The target was an antitoxin Xre/MbcA/ParS-like toxin-binding domain-containing protein from Bradyrhizobium, possibly represented by just one of its domains.

Target sequence: MTRNEYVRHSKEHALSLLKAGRAHEAVAWMMTNMRVSPSFRIPREIHAIGICAAAANDAAGVRAYIEGFV

The site was largely helical. An arginine-rich stretch held Arg35, Arg41 and Arg44, with Pro43 among them. Beyond Glu45 lay a mostly nonpolar surface that included Ile46, Ile49, Cys52, Ala53, Tyr65 and Phe69, with acidic Asp58 in a connecting loop. The binder was an antibody Fv of 236 residues.

Starting design: VH: QVQLVQSGAEVKKPGASVKVSCKASGYTFTNSFINWVRQAPGQGLEWMGWIYPGRGYTNYAQKVQGRVTMTADTSTSTAYMDLRSLRSDDTAVYYCARGYVSWGQHSDSYMDVWGQGTTVTVSS VL: DIVMTQTPLSLSVTPGQPASISCKSSQSLVDDDGDTYLYWYLQKPGQPPQLLIYEVSNRFSGVPDRFSGSGSGTDFTLKISRVEAEDVGIYYCMQSLDLPYTFGQGTKVEIK

Co-folded model of the target and the binder:
Amino acid sequence: MTRNEYVRHSKEHALSLLKAGRAHEAVAWMMTNMRVSPSFRIPREIHAIGICAAAANDAAGVRAYIEGFV
Amino acid sequence: QVQLVQSGAEVKKPGASVKVSCKASGYTFTNSFINWVRQAPGQGLEWMGWIYPGRGYTNYAQKVQGRVTMTADTSTSTAYMDLRSLRSDDTAVYYCARGYVSWGQHSDSYMDVWGQGTTVTVSS
Amino acid sequence: DIVMTQTPLSLSVTPGQPASISCKSSQSLVDDDGDTYLYWYLQKPGQPPQLLIYEVSNRFSGVPDRFSGSGSGTDFTLKISRVEAEDVGIYYCMQSLDLPYTFGQGTKVEIK
Repeated sequence: MTRNEYVRHSKEHALSLLKAGRAHEAVAWMMTNMRVSPSFRIPREIHAIGICAAAANDAAGVRAYIEGFV
Repeated sequence: QVQLVQSGAEVKKPGASVKVSCKASGYTFTNSFINWVRQAPGQGLEWMGWIYPGRGYTNYAQKVQGRVTMTADTSTSTAYMDLRSLRSDDTAVYYCARGYVSWGQHSDSYMDVWGQGTTVTVSS
Repeated sequence: DIVMTQTPLSLSVTPGQPASISCKSSQSLVDDDGDTYLYWYLQKPGQPPQLLIYEVSNRFSGVPDRFSGSGSGTDFTLKISRVEAEDVGIYYCMQSLDLPYTFGQGTKVEIK
């Protein structure tokens, strides 16, 4: 699986969790999947956006966090 | 060029409130954090908190939790720090600083651009 | 809170000579991904702080190559290979691994 395919599949699953109302799990999924390889170097501040969005029940914020990964 | 321009000096009495503004230009205001950092006379730097202006998410240092509110107006690209119940030990220069983050494969994060500072003096 | 301890707190340097500043954290600044959240700032007299080094050893844009950072875990060093008059000010290390972000006490560097 290519890097781009992996990122896309991870985002699709996270978005499906979000649509099911499972915002905290969607963020946790992205956090876990974006650390699979040393080439995925994501600052803690990026993940803080997702964590804050979930804590605020801001579904649009969680979606924006998920969609930001490339 | 990226700039942060802060409001002017303030003199306050104990128990009052102060609201410092930080106007951003030269970048997309909603894509970065704004940090607030203060420096008491002759002392070091103390982080107070940050706001993520696009969504309004905040985090405050425990020491100021309950007395501080950080807000942002995206239509004017301006962040605000409101500190209430002022005490003499709140006398400091207050700085805003952009918390830059980059998205992607090789993401970076750092506080790169700082405002000029706002002197707040609290005296009885 | 992560405590950041700088040594020395004051340093008087002859122009053209090297300078070295130590920063020690009360706990490791390495996250689960192996990234280290250690930064160096310079505050020149009458100015706001300016970023010098991010993530231990990366020079920020426009910072002269006479500045270098090194270290790992809890022990970090900022070196200036040849101090110039414009390098005068207070140097702070900072961590952003955990909230609240915390700074060292500062190291004042001045010319002899």

Binder residues carry H: for the heavy chain or L: for the light chain, and target residues have no prefix. Numbering runs sequentially along each chain. All structures and binding outcomes described here were computed, and none was measured.

## Step 1: Three separate loops

H:Ser32Asp, H:His106Tyr and L:Asp98Val left predicted binding about the same, so the starting sequence remained the working design. Position H:32 had no lasting contact in either form, and the tyrosine at H:106 gave up only a glancing touch on Arg41. The valine removed a salt bridge to Arg44, while H:Arg55 gained a hydrogen bond to the Ala60 backbone and contact with Gly61. Either that bridge mattered little or other changes offset its loss.

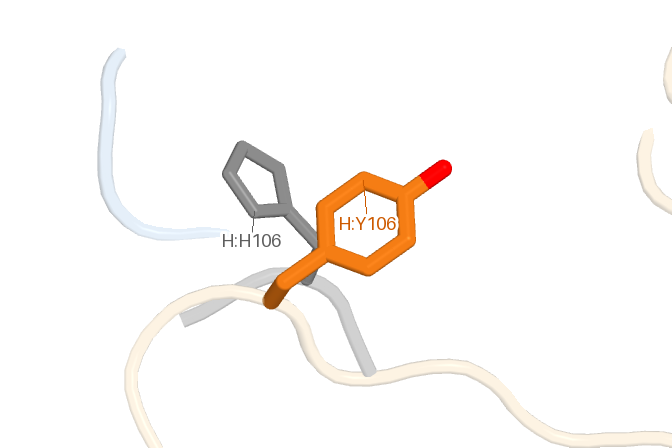
H:His106Tyr, with the old side chain gray and the new one orange; target residues, blue in close-ups, are here too distant to be drawn. These views use one predicted model apiece and draw its polar contacts as dashes; the description keeps to bonds found in a majority of the models.

## Step 2: H:55 and H:107

The pair H:Arg55Lys and H:Ser107Asp was predicted to bind far worse and was discarded. H:Arg55 had formed a salt bridge with Asp58 and rested against Ala60, while H:Ser107 had bonded to Arg41 through its backbone and touched Pro43. The variant could not be placed reliably, so its contacts were unknown. Lysine keeps the charge but lacks arginine's reach and flat, hydrogen-bonding tip, which may have mattered, as may a new charge beside Pro43.

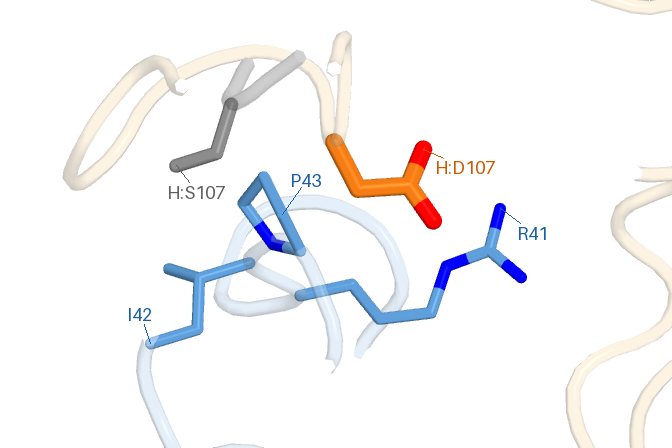
H:Ser107Asp beside target Arg41, Ile42 and Pro43.

## Step 3: H:32 and L:35

With H:Ser32Ala and L:Asp35Asn, the antibody was predicted to bind better, and both mutations entered the working design. H:32 still made no steady contact. At L:35, a hydrogen bond replaced the salt bridge to Arg41, and nearby L:Asp31 gained a salt bridge to Arg44. A neutral amide may have eased repulsion within this very acidic loop, CDR-L1, though the alanine could also have contributed.

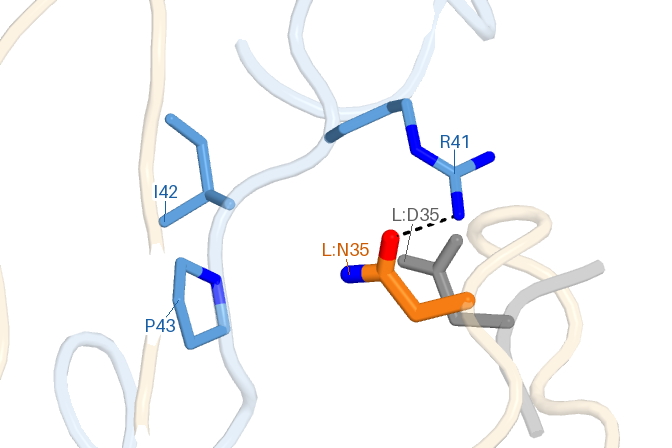
L:Asp35Asn with target Arg41, Ile42 and Pro43.

## Step 4: A tryptophan and two glycines

H:Tyr57Trp, H:Ser107Gly and L:Tyr37Gly made predicted binding worse and were dropped. Tryptophan still covered Ile49, Cys52 and Ala53, but lost the tyrosine's hydrogen bond to Asp58. Glycine at H:107 loosened the contact with Pro43, and at L:37 it removed both a ring lying against Arg44 and a hydrogen bond to that residue's backbone. The L:Asp31 bridge to Arg44 also went, and new contacts elsewhere apparently did not compensate.

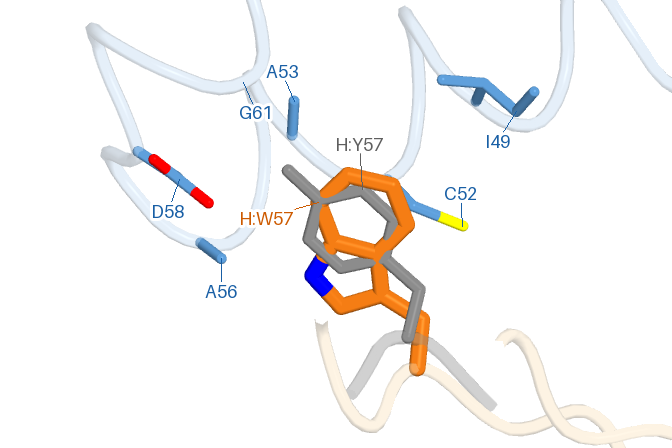
H:Tyr57Trp among target Ile49, Cys52, Ala53 and Asp58.

## Step 5: H:55 and L:96

Next came H:Arg55His with L:Ser96Gly, a variant predicted to bind far worse and not kept. No trustworthy arrangement of the complex emerged. Histidine is shorter than arginine and mostly uncharged, so it probably could not maintain the bridge to Asp58. L:Ser96 had only grazed Glu45, although glycine could have loosened its loop.

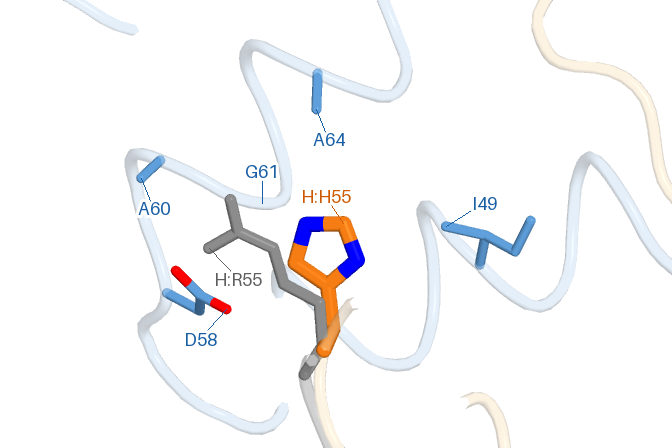
H:Arg55His laid onto the earlier design's pose, near target Asp58, Ala60 and Gly61.

## Step 6: CDR-H3 and CDR-L3

Together, H:Trp103Tyr, L:Leu97Ile and L:Leu99Pro gave better predicted binding and were carried forward. Tyrosine stayed against Ile46, Gly68 and Phe69 but did not reach Tyr65 as tryptophan had. L:Ile97 retained the leucine's backbone hydrogen bond and packing with Arg44, and L:99 remained clear of the target.

Elsewhere, L:Asn35 gained a hydrogen bond to the Ile42 backbone, while L:Asp31 and L:Asp32 lost salt bridges. These contacts did not clearly explain the improvement. Proline may have steadied CDR-L3, but none of the mutations was tested alone.

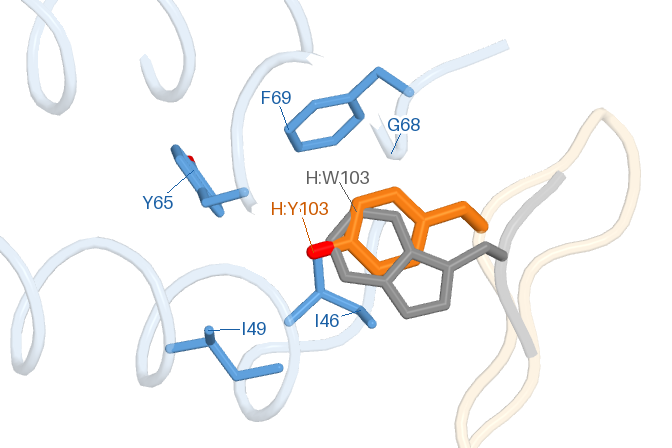
H:Trp103Tyr facing target Ile46, Tyr65, Gly68 and Phe69.

## Step 7: H:57 and CDR-L1

A variant carrying H:Tyr57Leu, L:Asp32Lys and L:Asn35Gln was predicted to bind far worse and was set aside. Its position on the target was uncertain, leaving only the old contacts as a guide. Leucine had no hydroxyl to offer Asp58, and lysine put a positive charge where aspartate had touched Arg35. The longer glutamine may have misplaced the amide that had bonded to Arg41 and Ile42.

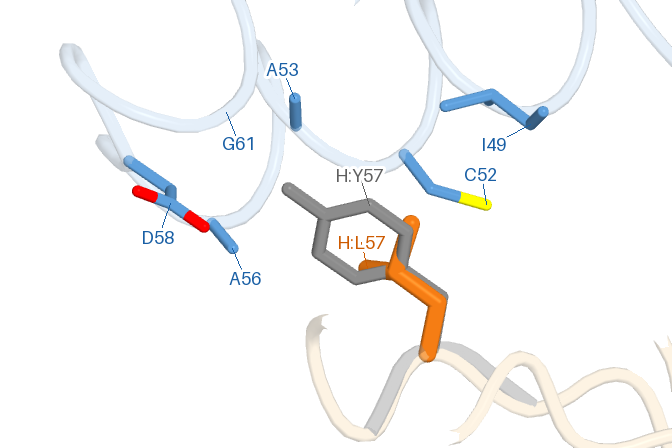
H:Tyr57Leu overlaid on the earlier pose, with target Ile49, Cys52, Ala53 and Asp58.

## Step 8: H:103 and L:35

Predicted binding was far worse with H:Tyr103Leu and L:Asn35Ser, and the working design stood. Leucine still met Ile46, Gly68 and Phe69, though perhaps less fully than a flat ring. Serine, apparently too short, lost the asparagine's hydrogen bonds to Arg41 and Ile42, and CDR-H3 lost its hold on Arg3 and Pro43. Salt bridges returned at L:Asp31 and L:Asp32 without rescuing the variant.

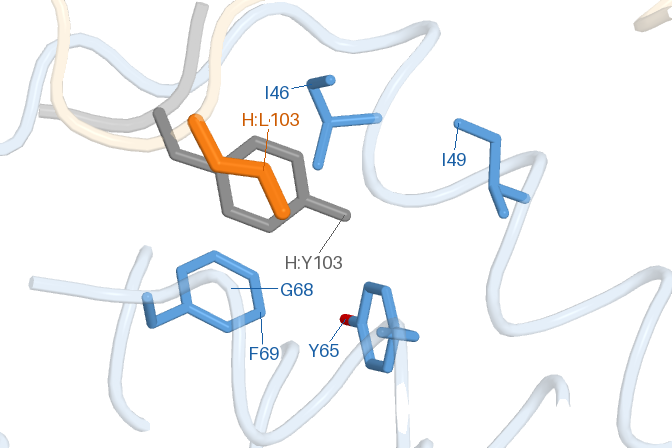
H:Tyr103Leu beside target Ile46, Tyr65, Gly68 and Phe69.

## Step 9: Longer acidic side chains

L:Asp31Glu and L:Asp98Glu produced an antibody predicted to bind worse, and neither was retained. L:Glu31 formed new salt bridges with Arg35 and Arg44. However, L:Glu98 lost the aspartate's bridge to Arg44, and L:Asp33 lost its bridge to Arg35. The extra length seemed to reshuffle partners for arginines that were already paired.

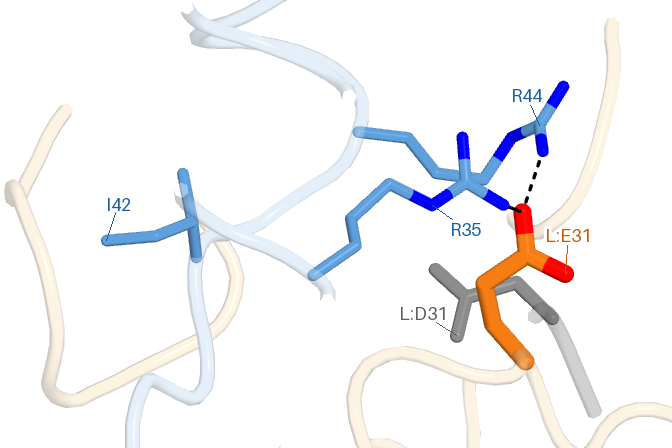
L:Asp31Glu with target Arg35, Ile42 and Arg44.

## Step 10: H:55 and H:102

Combining H:Arg55Asp with H:Ser102Tyr led to far worse predicted binding, so both were dropped. The complex could not be modelled with confidence. Aspartate probably turned the attraction to Asp58 into repulsion. A bulky tyrosine may also have crowded Pro43 and Ile46, which the serine had only brushed.

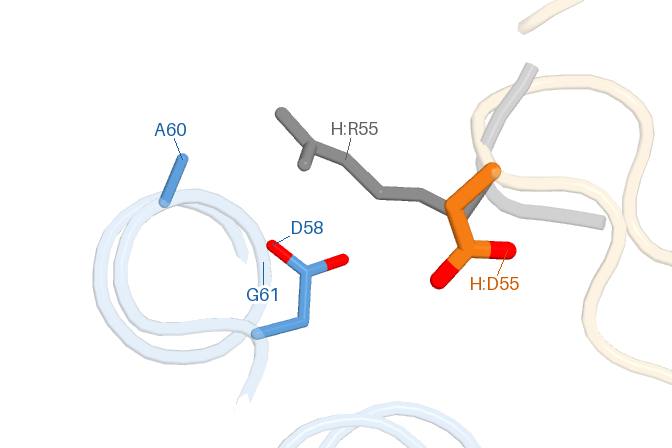
H:Arg55Asp placed on the earlier pose, beside target Asp58, Ala60 and Gly61.

## Step 11: Two reversions and an arginine

H:Tyr103Trp and L:Asn35Asp, joined by H:Asp108Arg, gave a variant predicted to bind worse, which was not adopted. Tryptophan regained Tyr65, and H:108 remained at the fringe of Pro43. Aspartate restored the salt bridge to Arg41 but lost the hydrogen bonds to the Arg41 and Ile42 backbone. An amide can donate to backbone carbonyls whereas a carboxylate cannot, which may explain part of the decline. Adding arginine near a basic stretch could also have hurt.

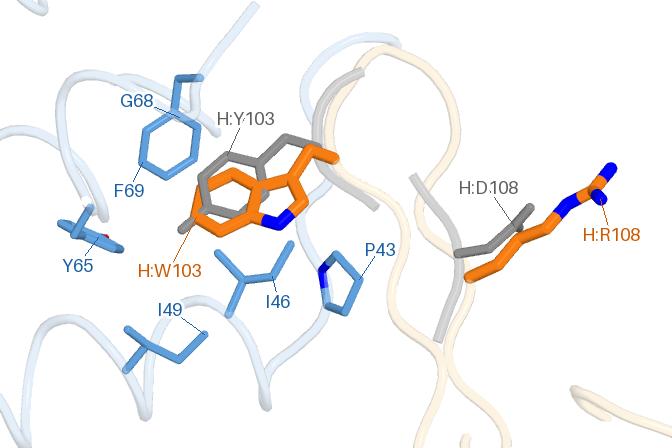
H:Tyr103Trp and H:Asp108Arg with target Pro43, Ile46, Tyr65 and Phe69.

## Step 12: H:33 and H:107

After H:Phe33Leu and H:Ser107Gln, the antibody was predicted to bind worse, leaving the working design unchanged. Leucine kept the phenylalanine's partners, Glu45 and Ile49, but had less surface to offer them. Glutamine gave up the serine's fit against Pro43 for a faint contact with Arg41, and H:Gln105 parted from Arg3. The space beside Pro43 may have suited a small side chain.

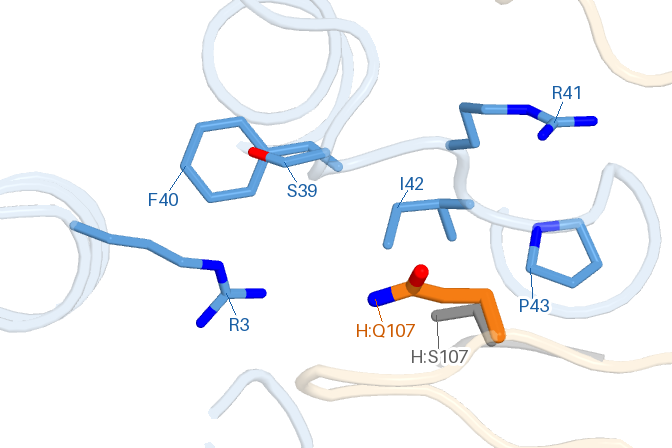
H:Ser107Gln near target Arg3, Arg41 and Pro43.

## Step 13: H:99 and H:101

The combination of H:Gly99Leu and H:Val101Ala was predicted to bind better and became the working design. Leucine reached Glu45 from a position that had made no steady contact. Alanine relinquished the valine's contact with Glu45 but kept Ile46, and H:Tyr103 now lay against Tyr65. Shifting bulk between these positions may have let CDR-H3 settle more closely, although their separate effects were unknown.

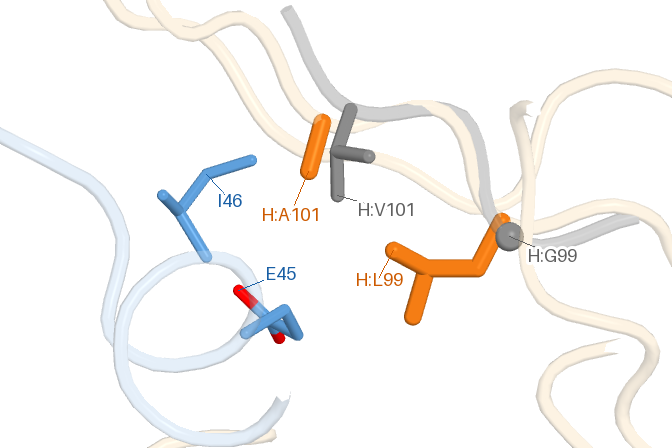
H:Val101Ala and H:Gly99Leu next to target Glu45 and Ile46.

## Step 14: H:55 and H:103

H:Arg55Ile and H:Tyr103Leu yielded far worse predicted binding and were discarded. There was no dependable bound structure to inspect. Isoleucine could not form the salt bridge with Asp58, and leucine lacked the hydroxyl with which H:Tyr103 could bond to the Tyr65 backbone, as it now did in the working design. Either loss could have contributed.

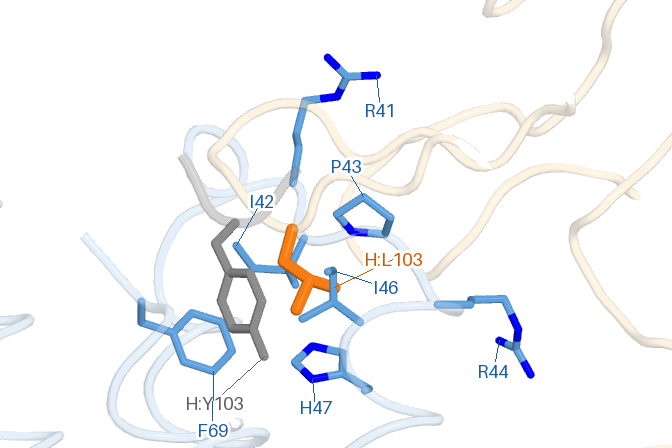
H:Tyr103Leu superimposed on the earlier pose, with target Arg41, Pro43, Ile46 and Phe69.

## Step 15: H:55 and H:109

With H:Arg55Leu and H:Ser109His, the design was predicted to bind far worse, and neither mutation was kept. Leucine touched only Gly61, losing Asp58 and Ala60. Histidine stayed against Pro43 but lost the serine's hydrogen bond to Glu45, which bonded to L:Tyr101 instead. H:Tyr103 also let go of Tyr65. The result fitted a need for arginine opposite Asp58, although each replacement had come with another mutation.

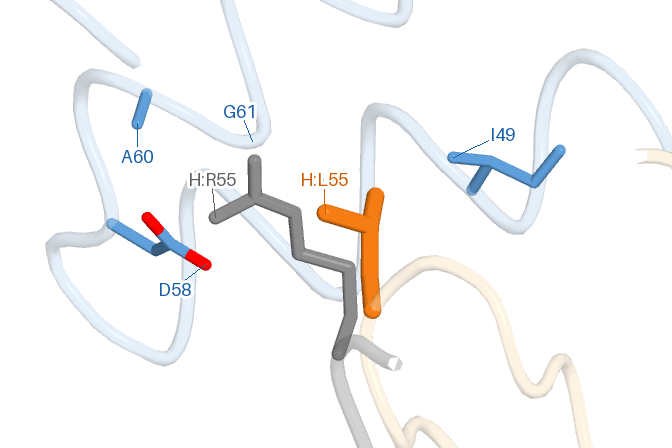
H:Arg55Leu facing target Ile49, Asp58, Ala60 and Gly61.

## Step 16: Position 101 of each chain

H:Ala101Ile and L:Tyr101Asp worsened predicted binding and were not carried forward. Isoleucine met Ile46 just as alanine had, gaining no new partner for its bulk. Aspartate lost the tyrosine's slight contact with Glu45 and may have been repelled by it. The light chain also lost packing on Arg44 from L:Asp31 and L:Ile97, and the bond from L:Asn35 to the Arg41 backbone.

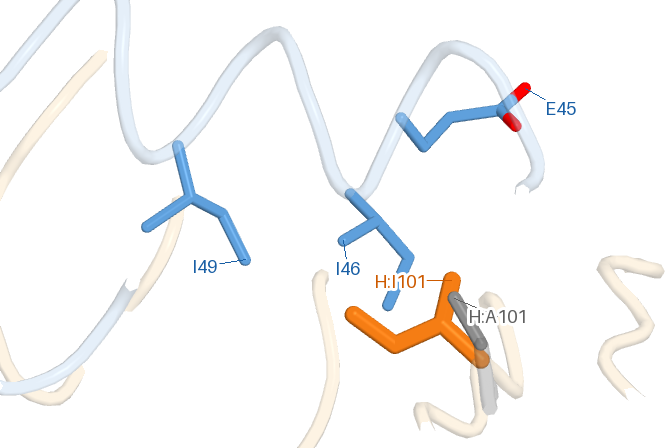
H:Ala101Ile beside target Glu45, Ile46 and Ile49.

## Step 17: Glutamates in CDR-L1

The L:Asp33Glu and L:Asn35Glu variant was predicted to bind worse, so the working design held. L:Glu33 kept the bridge to Arg35 and added a hydrogen bond to the Ile42 backbone. L:Glu35 exchanged the asparagine's hydrogen bonds for a salt bridge to Arg41. As in step 11, this suggested that a well-placed amide was worth more there than a complementary charge.

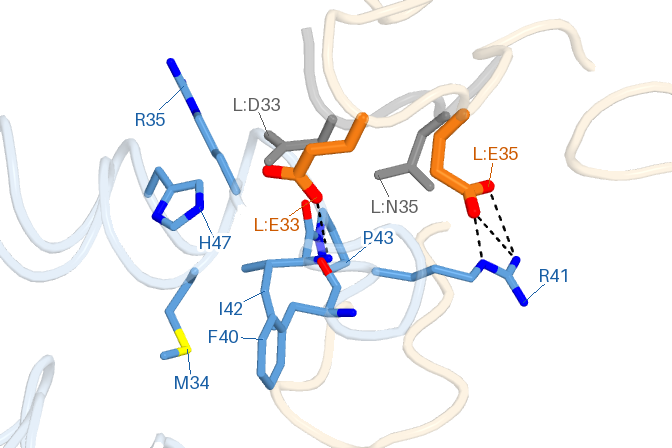
L:Asp33Glu and L:Asn35Glu with target Arg35, Arg41 and Ile42.

## Step 18: H:99, H:102 and L:97

Introducing H:Leu99Ile, H:Ser102Met and L:Ile97Val made predicted binding far worse, and all three were dropped. Isoleucine still met Glu45, and methionine, like serine, only skimmed Pro43 and Ile46. Valine kept the backbone hydrogen bond to Arg44 but lost the packing against it. Elsewhere, salt bridges to Arg35 and Arg41 appeared, while contacts with Arg3 and Ala60 and the hydrogen bond to Tyr65 vanished. These modest shifts did not fully explain so large a decline.

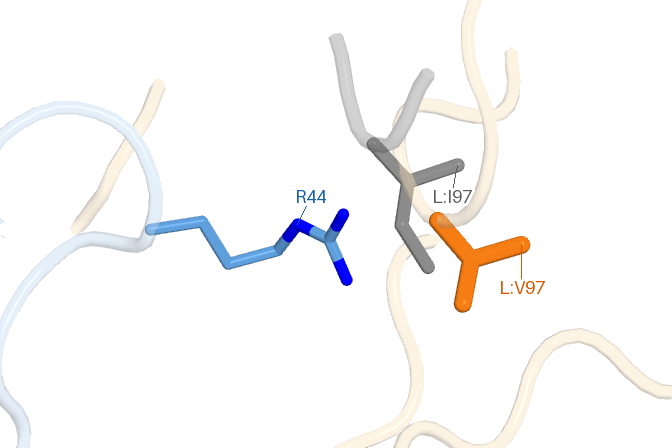
L:Ile97Val next to target Arg44.

## The resulting design

The best design overall came from step 13 and was predicted to bind far better than the start, with a confidently modelled interface. It carried H:Ser32Ala, H:Gly99Leu, H:Val101Ala, H:Trp103Tyr, L:Asp35Asn, L:Leu97Ile and L:Leu99Pro.

Final design: VH: QVQLVQSGAEVKKPGASVKVSCKASGYTFTNAFINWVRQAPGQGLEWMGWIYPGRGYTNYAQKVQGRVTMTADTSTSTAYMDLRSLRSDDTAVYYCARLYASYGQHSDSYMDVWGQGTTVTVSS VL: DIVMTQTPLSLSVTPGQPASISCKSSQSLVDDDGNTYLYWYLQKPGQPPQLLIYEVSNRFSGVPDRFSGSGSGTDFTLKISRVEAEDVGIYYCMQSIDPPYTFGQGTKVEIK

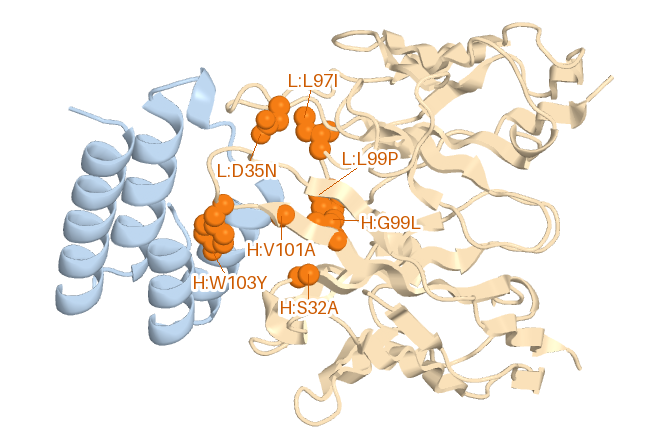
The whole final complex, with the target pale blue, the binder pale orange and side chains that differ from the start as orange spheres.

## What the target wanted from a binder

Because mutations always came in groups, preferences at single positions remained inferences. The predictions most consistently favored arginine at H:55, opposite Asp58: every variant replacing it, even with lysine, was predicted to bind far worse. Beside it they favored tyrosine at H:57, covering Cys52 and Ala53 while also bonding to Asp58.

Across the Glu45, Ile46 and Ile49 surface, they favored phenylalanine at H:33 and leucine at H:99 paired with alanine at H:101. Tyrosine suited H:103, against Tyr65, Gly68 and Phe69, and small serines suited H:107 and H:109 beside Pro43.

For the arginine-rich stretch, the favored pattern was asparagine at L:35 for the Arg41 and Ile42 backbone, with L:Tyr37 and L:Ile97 against Arg44. Acidic L:Asp33, L:Glu55 and L:Asp98 supplied the salt bridges, though the last appeared dispensable. The predictions argued against lengthening the light-chain aspartates, replacing contacting aromatic rings with leucine or glycine, and trading the hydrogen bonds of L:Asn35 for another salt bridge.